# Side-chain recognition between a nanobody and an ImmA/IrrE family metallo-endopeptidase

Target, an ImmA/IrrE family metallo-endopeptidase from Actinomycetaceae: MLSIAHMYGVTVHFADLPGTLRGKYEATNNRIYLSRNLSNAQRISTLAHELVHAQRNDDGPQSPKVEAHVNELAARLIITAQAFAEAETANGSNPLDLANALDVTPGIITSWQDHEARCN

Starting nanobody, numbered sequentially rather than by an antibody scheme: EVQLVESGGGLVQPGGSLRLSCAASGRMRNALFIGWFRQAPGKGRELVASIQVTINWMYYPDSVEGRFTISRDNAKRMVYLQMNSLRAEDTAVYYCAAKEVSIYEQKTWYWGQGTQVTVSS

Predicted structure:
């Protein structure tokens, strides 16, 4: 199965990453590294996060404000508005319940919800 | 599910243009990415253009950048590939593809049947 990274021309490699790091974008080789020990929800959410860094051509650490913006874009890369609305209808608005229903991390859900609150 | 049907392929001279069309049918609500791939004889499939459906980010590899343009018409459920300044190395079968993230199935790919593009003098 092709990774969504392929749709951006980015290669994905699994590696043992330092500390608790889940993923890293390496701009020099246009490559994403993902930790081997991720759940499926962590993997797709982390991949989306690193794809946003790839699209932005980020090199190295970013500020917390930039990282929050990256998560808002990552949520929009992997969740459609209709899928989110259907999940809310079936499960309510609790981030843990929505994360389970959409098979993403709760951080992705809260990033989606924060963006929606600003645009209302 | 999504079904994809390509059209617009054909024979064209070097330097010419073609516009490929991809008609999407079925449910599109979970499609995240739509793209065009090509496959020349004896080679693997190569991505030549993609568009992300919620934020409209587009990608082109260096081999086609500046010559190919992907576009989408949501009302008509159509995706297009405009190919300009065609070269012999662009000869391939071109496929429309879509990547779906379902609520519970994150990895479904849909492929069209392909349309032949031949660039020859």
């Amino acid at each position: 199965m092709l990774s969504i990274a392929h749709m951006y021309g980015v290669t994905v490699h699994f590696a043992d990453l330092p500390g608790t790091l889940r993923g890293k974008y390496e701009a020099t080789n246009n490559r994403i590294y993902l930790s081997r020990n991720l759940s499926n929800a962590q993997r797709i959410s982390t991949l989306a996060h690193e794809l946003v860094h790839a699209q932005r051509n980020d090199d190295g650490p970013q500020s917390p404000k930039v990282e929050a913006h990256v998560n808002e874009l990552a949520a929009r890369l992997i969740i459609t508005a209709q899928a989110f609305a259907e999940a809310e209808t079936a499960n309510g608005s609790n981030p843990l319940d929505l994360a389970n229903a959409l098979d993403v991390t709760p951080g992705i859900i809260t990033s989606w919800q924060d963006h929606e609150a600003r645009c209302n | 599910e999504v079904q994809l049907v390509e059209s617009g392929g054909g024979l064209v001279q070097p330097g010419g243009s073609l516009r490929l069309s991809c008609a999407a049918s079925g449910r599109m609500r979970n499609a995240l990415f739509i793209g065009w791939f090509r496959q020349a004889p004896g080679k693997g499939r190569e991505l030549v253009a993609s568009i992300q459906v919620t934020i409209n980010w587009m990608y082109y590899p260096d081999s086609v950048e500046g010559r190919f343009t992907i576009s989408r018409d949501n009302a008509k459920r159509m995706v297009y590939l405009q190919m300009n300044s065609l070269r012999a190395e662009d000869t391939a079968v071109y496929y429309c593809a879509a990547k779906e993230v379902s609520i519970y199935e994150q990895k479904t790919w849909y492929w069209g049947q392909g349309t032949q593009v031949t660039v020859s003098s």

All structures here are models, and every effect on binding comes from a computed interface score, not an experiment.

## Trial 1

The nanobody substitutions L32→A/Q52→Y/K107→L were predicted to be deleterious. In the parent sequence, L32 of CDR1 lay against target I78 and T80, while Q52 of CDR2 hydrogen-bonded to the backbone of target R76 and L77. K107 of CDR3 only grazed target M1. The variant could not be placed reliably on the target. Lost nonpolar surface at 32 or a bulky ring at 52 may have been responsible.

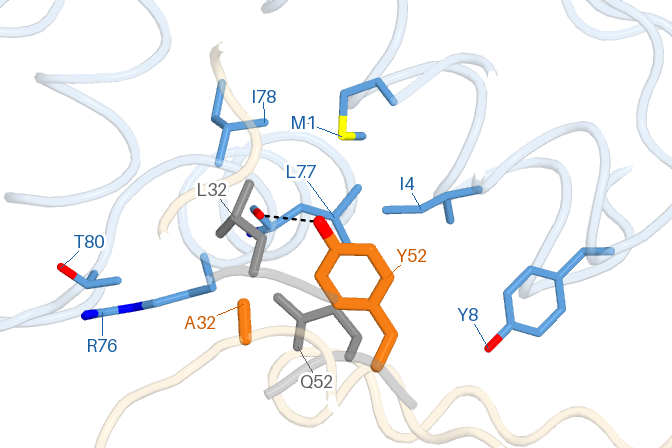
Q52→Y and L32→A near target R76, L77, I78 and T80, with old side chains in gray, new ones in orange and target residues in blue. The close-ups each come from a single predicted structure, whose polar contacts are dashed; the text counts only contacts that most of the models share.

## Trial 2

V101→I/W109→I, both in CDR3, came out behind in the prediction. V101 had scarcely reached target I78, whereas W109 had rested on target L2 and M7. No dependable model of the complex emerged. Isoleucine preserves hydrophobicity but not the broad face of tryptophan, making position 109 the likelier source of the loss.

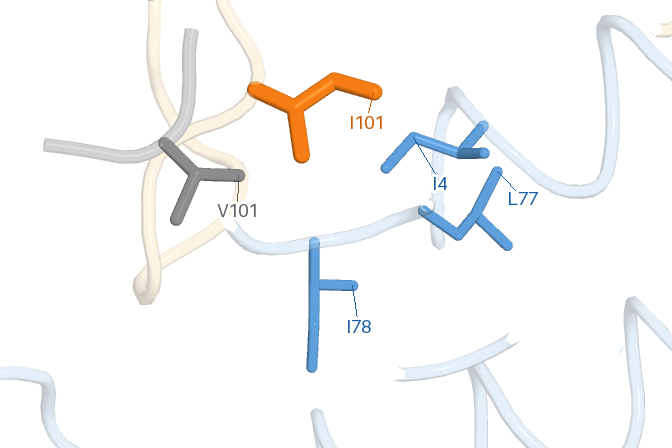
V101→I beside target I4, L77 and I78.

## Trial 3

Computed binding went down with I103→V/W109→F. Both substitutions shrank nonpolar CDR3 side chains: I103 had contacted target L102, and W109 the N-terminal helix. The variant's placement was uncertain, but the result suggested that even conservative trimming could leave these surfaces poorly filled. The starting design remained the parent sequence.

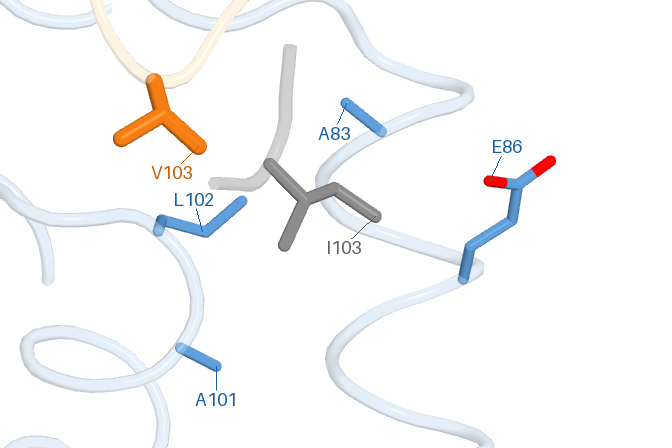
I103→V overlaid on the parent's pose, with target A83, E86, A101 and L102.

## Trial 4

Q52→H/K99→L/K107→E was predicted to be beneficial and became the parent sequence. Where K107 had made little contact, E107 hydrogen-bonded to target S3 and the backbone of M1. A carboxylate suits the start of a helix, where backbone NH groups lack partners. Position 99, also in CDR3, exchanged contact with target I4 for S3. H52 retained the packing and backbone hydrogen bond at target L77 but gave up the bond to R76.

Elsewhere, nanobody E105 gained a salt bridge to target R43, while T54 lost its bond to the target R76 backbone, and I55 and W109 eased away from target L77 and L2, respectively. The new polar contacts plausibly outweighed these losses, although no substitution was tested alone.

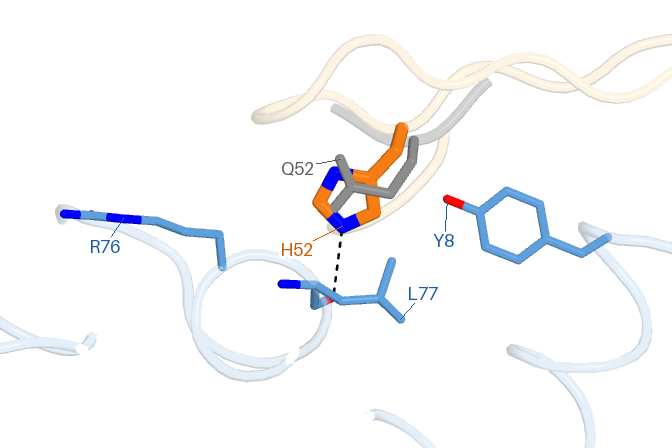
Q52→H beside target Y8, R76 and L77.

## Trial 5

By the score, A31→Q/Y59→M was inferior. Position 31 in CDR1 stayed at the fringe of target T80. Y59 in CDR2 had covered target M7, Y8 and G9, but methionine reached only M7 and Y8. Nanobody S50 also lost its packing and backbone hydrogen bond with target M7, and W57 shifted from target L73 to L77, which F33 now touched too. A flat ring at 59 probably supported this end of the target helix better than a flexible chain.

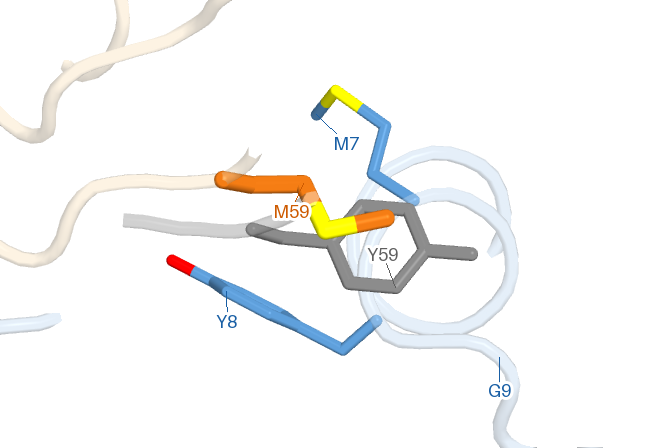
Y59→M against target M7, Y8 and G9.

## Trial 6

A31→D/F33→W/E105→G fell far behind in the prediction. F33 in CDR1 had nestled against target I4, M7 and Y8, and E105 in CDR3 had touched target M1 and N40 besides pairing with R43. A31 had been peripheral. With no credible pose to inspect, crowding by tryptophan, the added charge at 31 and a loosened CDR3 all remained possible causes.

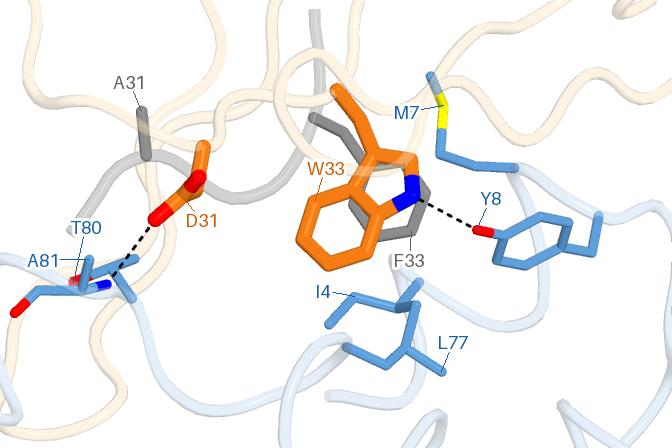
F33→W and A31→D near target I4, M7, Y8, L77 and T80.

## Trial 7

Computed binding dropped sharply with A31→N/W57→L. W57 in CDR2 had spanned target Y8, V52, Q55 and L73, while A31 contributed little. The variant found no well-defined position on the target. Leucine was probably too small, and the wrong shape, to cover this broad patch.

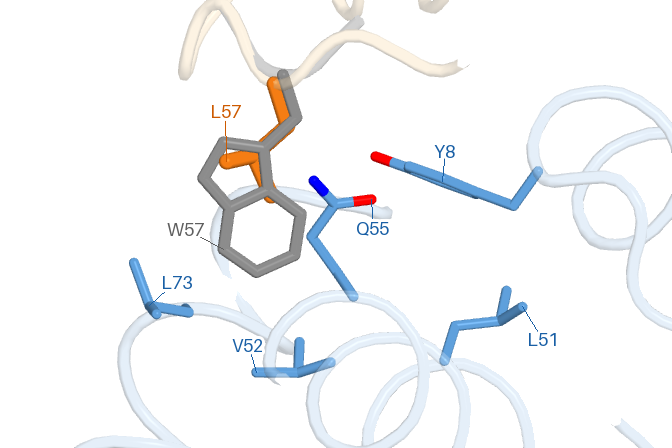
W57→L among target Y8, V52, Q55 and L73.

## Trial 8

S50→A/I55→T/E107→L was predicted to be strongly deleterious. Alanine removed the CDR2 hydroxyl that had bonded to the target M7 backbone, and leucine removed the carboxylate that had engaged target M1 and S3. Threonine made position 55, then only loosely touching target Y8, R76 and L77, more polar. The complex could not be modelled with confidence, perhaps because polar anchors at both ends of the N-terminal helix were lost together.

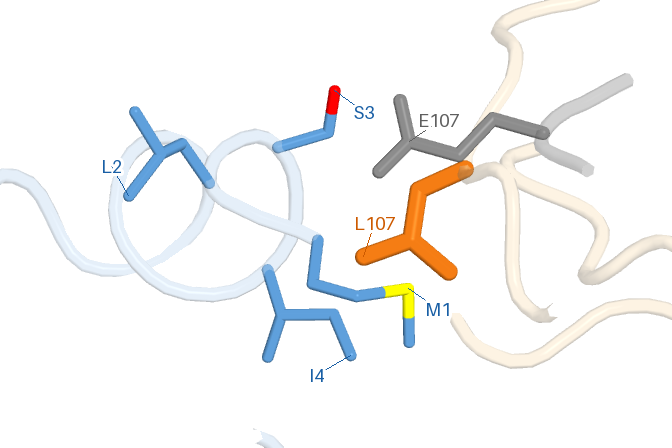
E107→L overlaid on the parent's pose, with target M1, L2, S3 and I4.

## Trial 9

The prediction for T54→S/L99→P/E107→D was neutral, and the parent sequence was retained. D107 preserved the hydrogen bonds to target M1 and S3 and also reached the S3 backbone. P99 touched target M7 as well as S3, while position 54 in CDR2 still only brushed target R76. Framework F37 gained contact with target H6 and M7. Either acidic side chain thus appeared able to serve at 107.

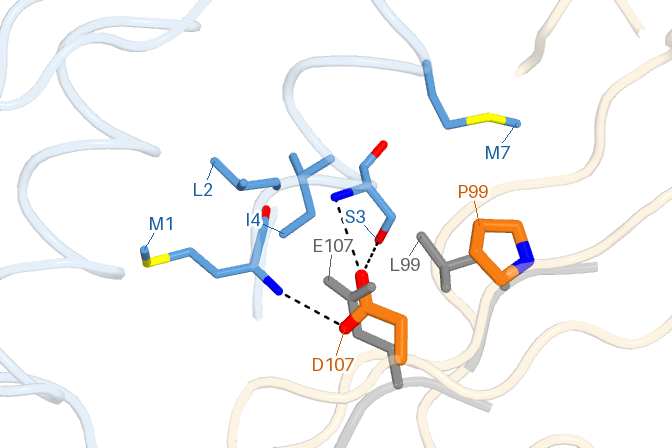
E107→D and L99→P beside target M1, S3 and M7.

## Trial 10

A31→F/F33→V left computed binding about the same and was not carried forward. Despite its size, F31 made no more than glancing contact with target T80. V33 kept target I4 and M7 but no longer reached Y8, and nanobody W57 moved from target L73 to L77. Position 33 seemed able to manage with a smaller nonpolar group.

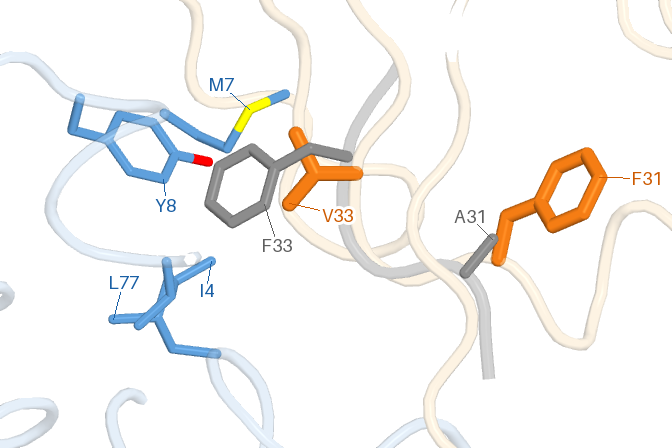
F33→V and A31→F with target I4, M7, Y8 and L77.

## Trial 11

N30→Y/W57→F/Y104→S came out ahead in the prediction and became the parent sequence. N30 in CDR1 had only skirted target T80 and A83. Tyrosine lay along target Q82, A83 and E86 and hydrogen-bonded to E86, an arrangement suited to a ring with a polar tip. F57 held target Y8, V52 and Q55 but released L73. Position 104 in CDR3 had no persistent contact before or after.

Nanobody I55 and I103 regained target L77 and L102, respectively, and the M58 backbone bonded to target Q55. The R29 backbone bond to target T80 and the E105 salt bridge to target R43 disappeared. The added surface of Y30 was the most apparent explanation for the gain, though it was not isolated.

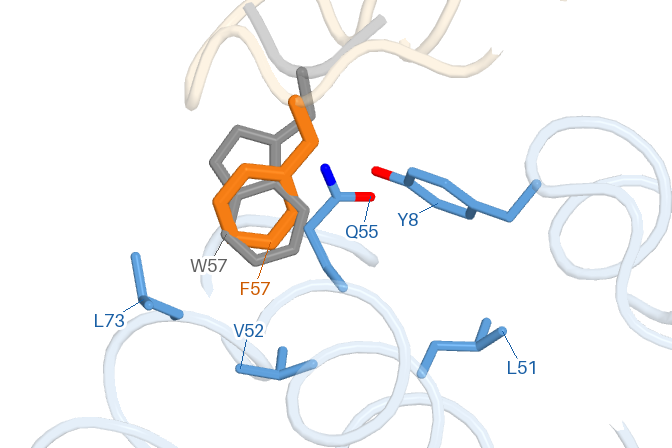
W57→F among target Y8, V52, Q55 and L73.

## Trial 12

S50→G/F57→A/V101→T was far inferior by the score. It stripped away both the hydroxyl bonded to the target M7 backbone and the ring lying on target Y8, V52 and Q55. V101 had no lasting contact to lose. No reliable binding mode was found, consistent with the earlier losses involving positions 50 and 57.

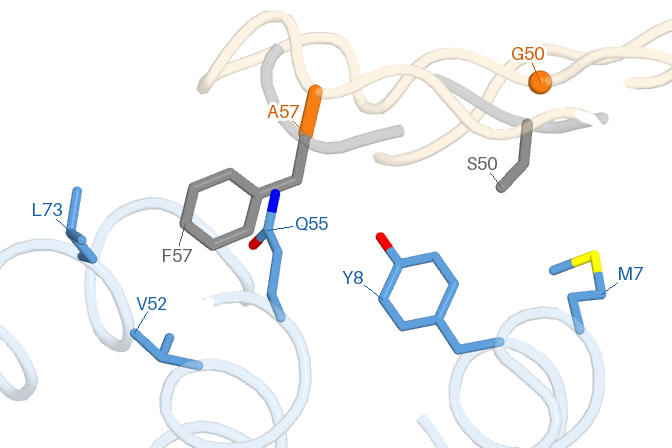
F57→A and S50→G near target M7, Y8, V52 and Q55.

## Trial 13

With H52→T/F57→H, computed binding went down steeply. H52 had packed against target L77 and bonded to its backbone, which the shorter threonine might not reach. Histidine at 57 kept a ring but brought polar nitrogens to the largely nonpolar patch around target Y8 and V52. The pose was unresolved, so either mismatch, or both, could have mattered.

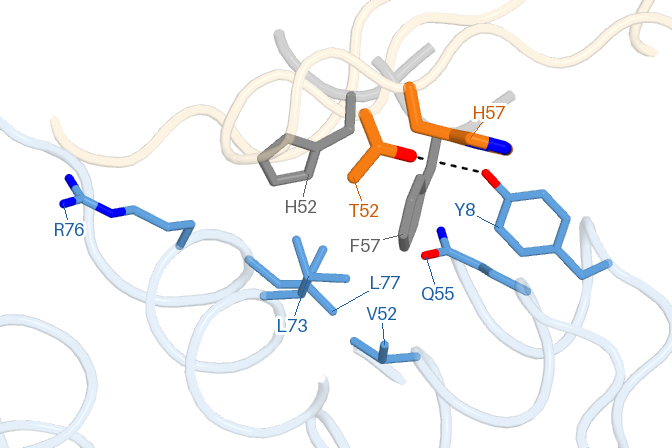
F57→H and H52→T near target Y8, V52, Q55 and L77.

## Trial 14

I55→L/E105→L was superior by the score and became the parent sequence. E105, no longer paired with target R43, had been hydrogen-bonding to target N40 while pressed against the like charge of target D103. Leucine gave up that bond, removed the close acidic pairing and settled on target I44. L55 contacted target R76 and L77, where isoleucine had touched L73 and L77.

Nanobody F57 traded target V52 for L77, and the M58 backbone lost its bond to target Q55. Replacing electrostatic repulsion with nonpolar packing at 105 offered a reasonable explanation, but L55 may have shared in the benefit.

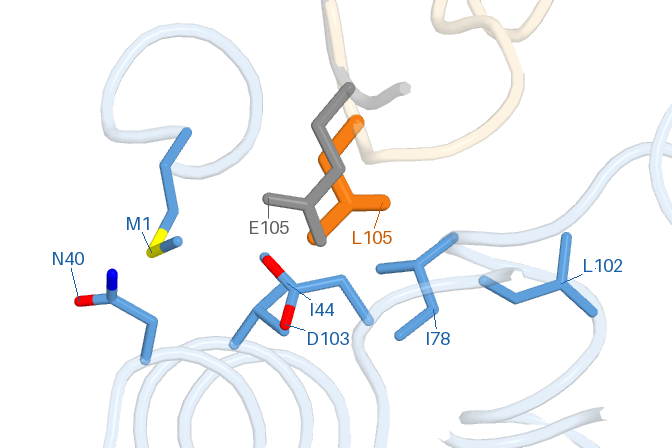
E105→L near target N40, I44 and D103.

## Trial 15

R29→G/F33→V was predicted to be neutral, leaving the parent sequence in place. R29 in CDR1 had leaned on target Q82, whereas glycine made a backbone hydrogen bond to target T80. V33 again held target I4 and M7 while losing Y8. This repeat with a different accompanying substitution strengthened the inference that position 33 did not need a ring.

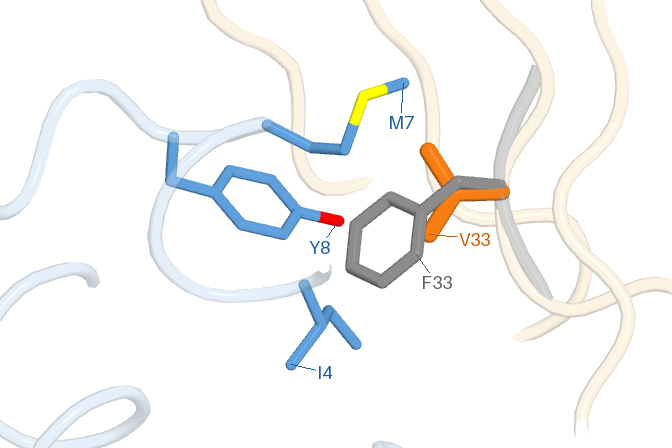
F33→V against target I4, M7 and Y8.

## Trial 16

A31→Y/L55→R/Y59→Q came out far behind in the prediction, with no trustworthy pose. Arginine introduced a positive charge where L55 had met target R76 and L77, and glutamine removed the ring covering target M7, Y8 and G9. Since the peripheral position 31 had already accommodated phenylalanine, the CDR2 substitutions were the likelier causes.

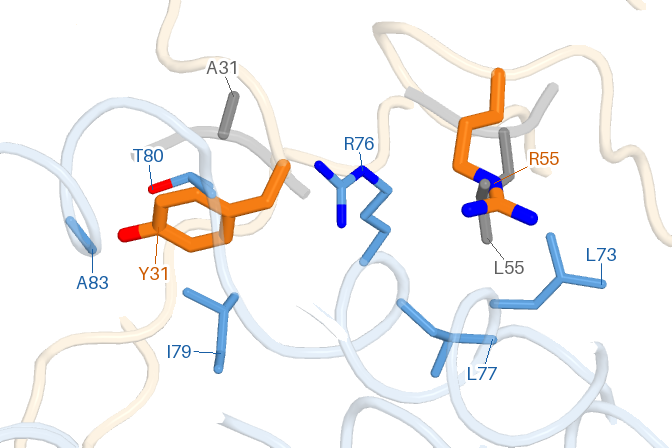
L55→R and A31→Y overlaid on the parent's pose, with target R76, L77 and T80.

## Trial 17

A large fall in computed binding followed L55→V/Y59→D/I103→A. V55 kept target R76 but lost L77, and D59 retained only Y8 of the target stretch from M7 to G9. A103 touched target A83 instead of L102. Nanobody L105 and W109 also lost target I44 and S3, respectively, while T54 gained target R76. The smaller side chains apparently thinned the packing across the interface, and the variant was not kept.

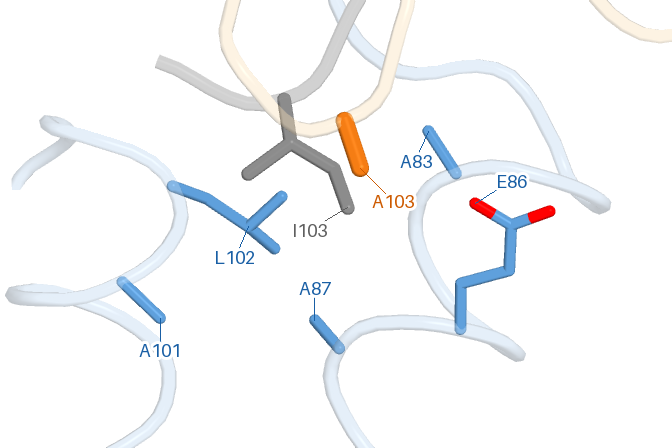
I103→A near target A83, E86, A101 and L102.

## The resulting design and what the target favors

The best design came from trial 14 and carried N30→Y/Q52→H/I55→L/W57→F/K99→L/Y104→S/E105→L/K107→E. Its predicted binding was far better than that of the starting nanobody, with moderate confidence in the modelled interface.

Final sequence: EVQLVESGGGLVQPGGSLRLSCAASGRMRYALFIGWFRQAPGKGRELVASIHVTLNFMYYPDSVEGRFTISRDNAKRMVYLQMNSLRAEDTAVYYCAALEVSISLQETWYWGQGTQVTVSS

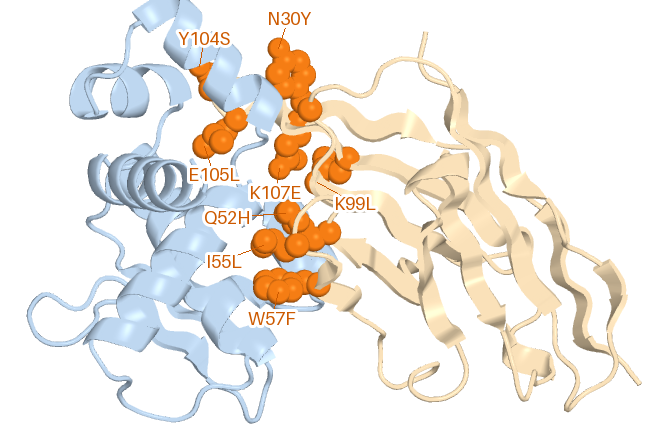
The final complex, with the target in pale blue, the nanobody in pale orange and side chains that differ from the start as orange spheres.

The predictions favored broad nonpolar coverage of target M7, Y8 and L77, secured by hydrogen bonds to exposed backbone. Because substitutions were always combined, each positional preference is an inference.

In the nanobody's CDR2, the models favored phenylalanine or tryptophan at 57, tyrosine at 59 and leucine or isoleucine at 55. Serine at 50 and histidine or glutamine at 52 supplied the bonds to the target M7 and L77 backbone. In CDR3, they favored glutamate or aspartate at 107 for target M1 and S3, tryptophan at 109 for M7, isoleucine at 103 for L102 and leucine at 105 for I44. In CDR1, tyrosine at 30 suited the target helix around E86, leucine at 32 covered I78 and T80, and either phenylalanine or valine served at 33. Framework F37 and L47 completed the packing around target M7.

The predictions argued against small or polar replacements at 55, 57 and 59, removal of the hydrogen-bonding groups at 50 and 107, and trimming at 103 or 109. They also suggested keeping acidic side chains away from target D103 and basic ones away from target R76.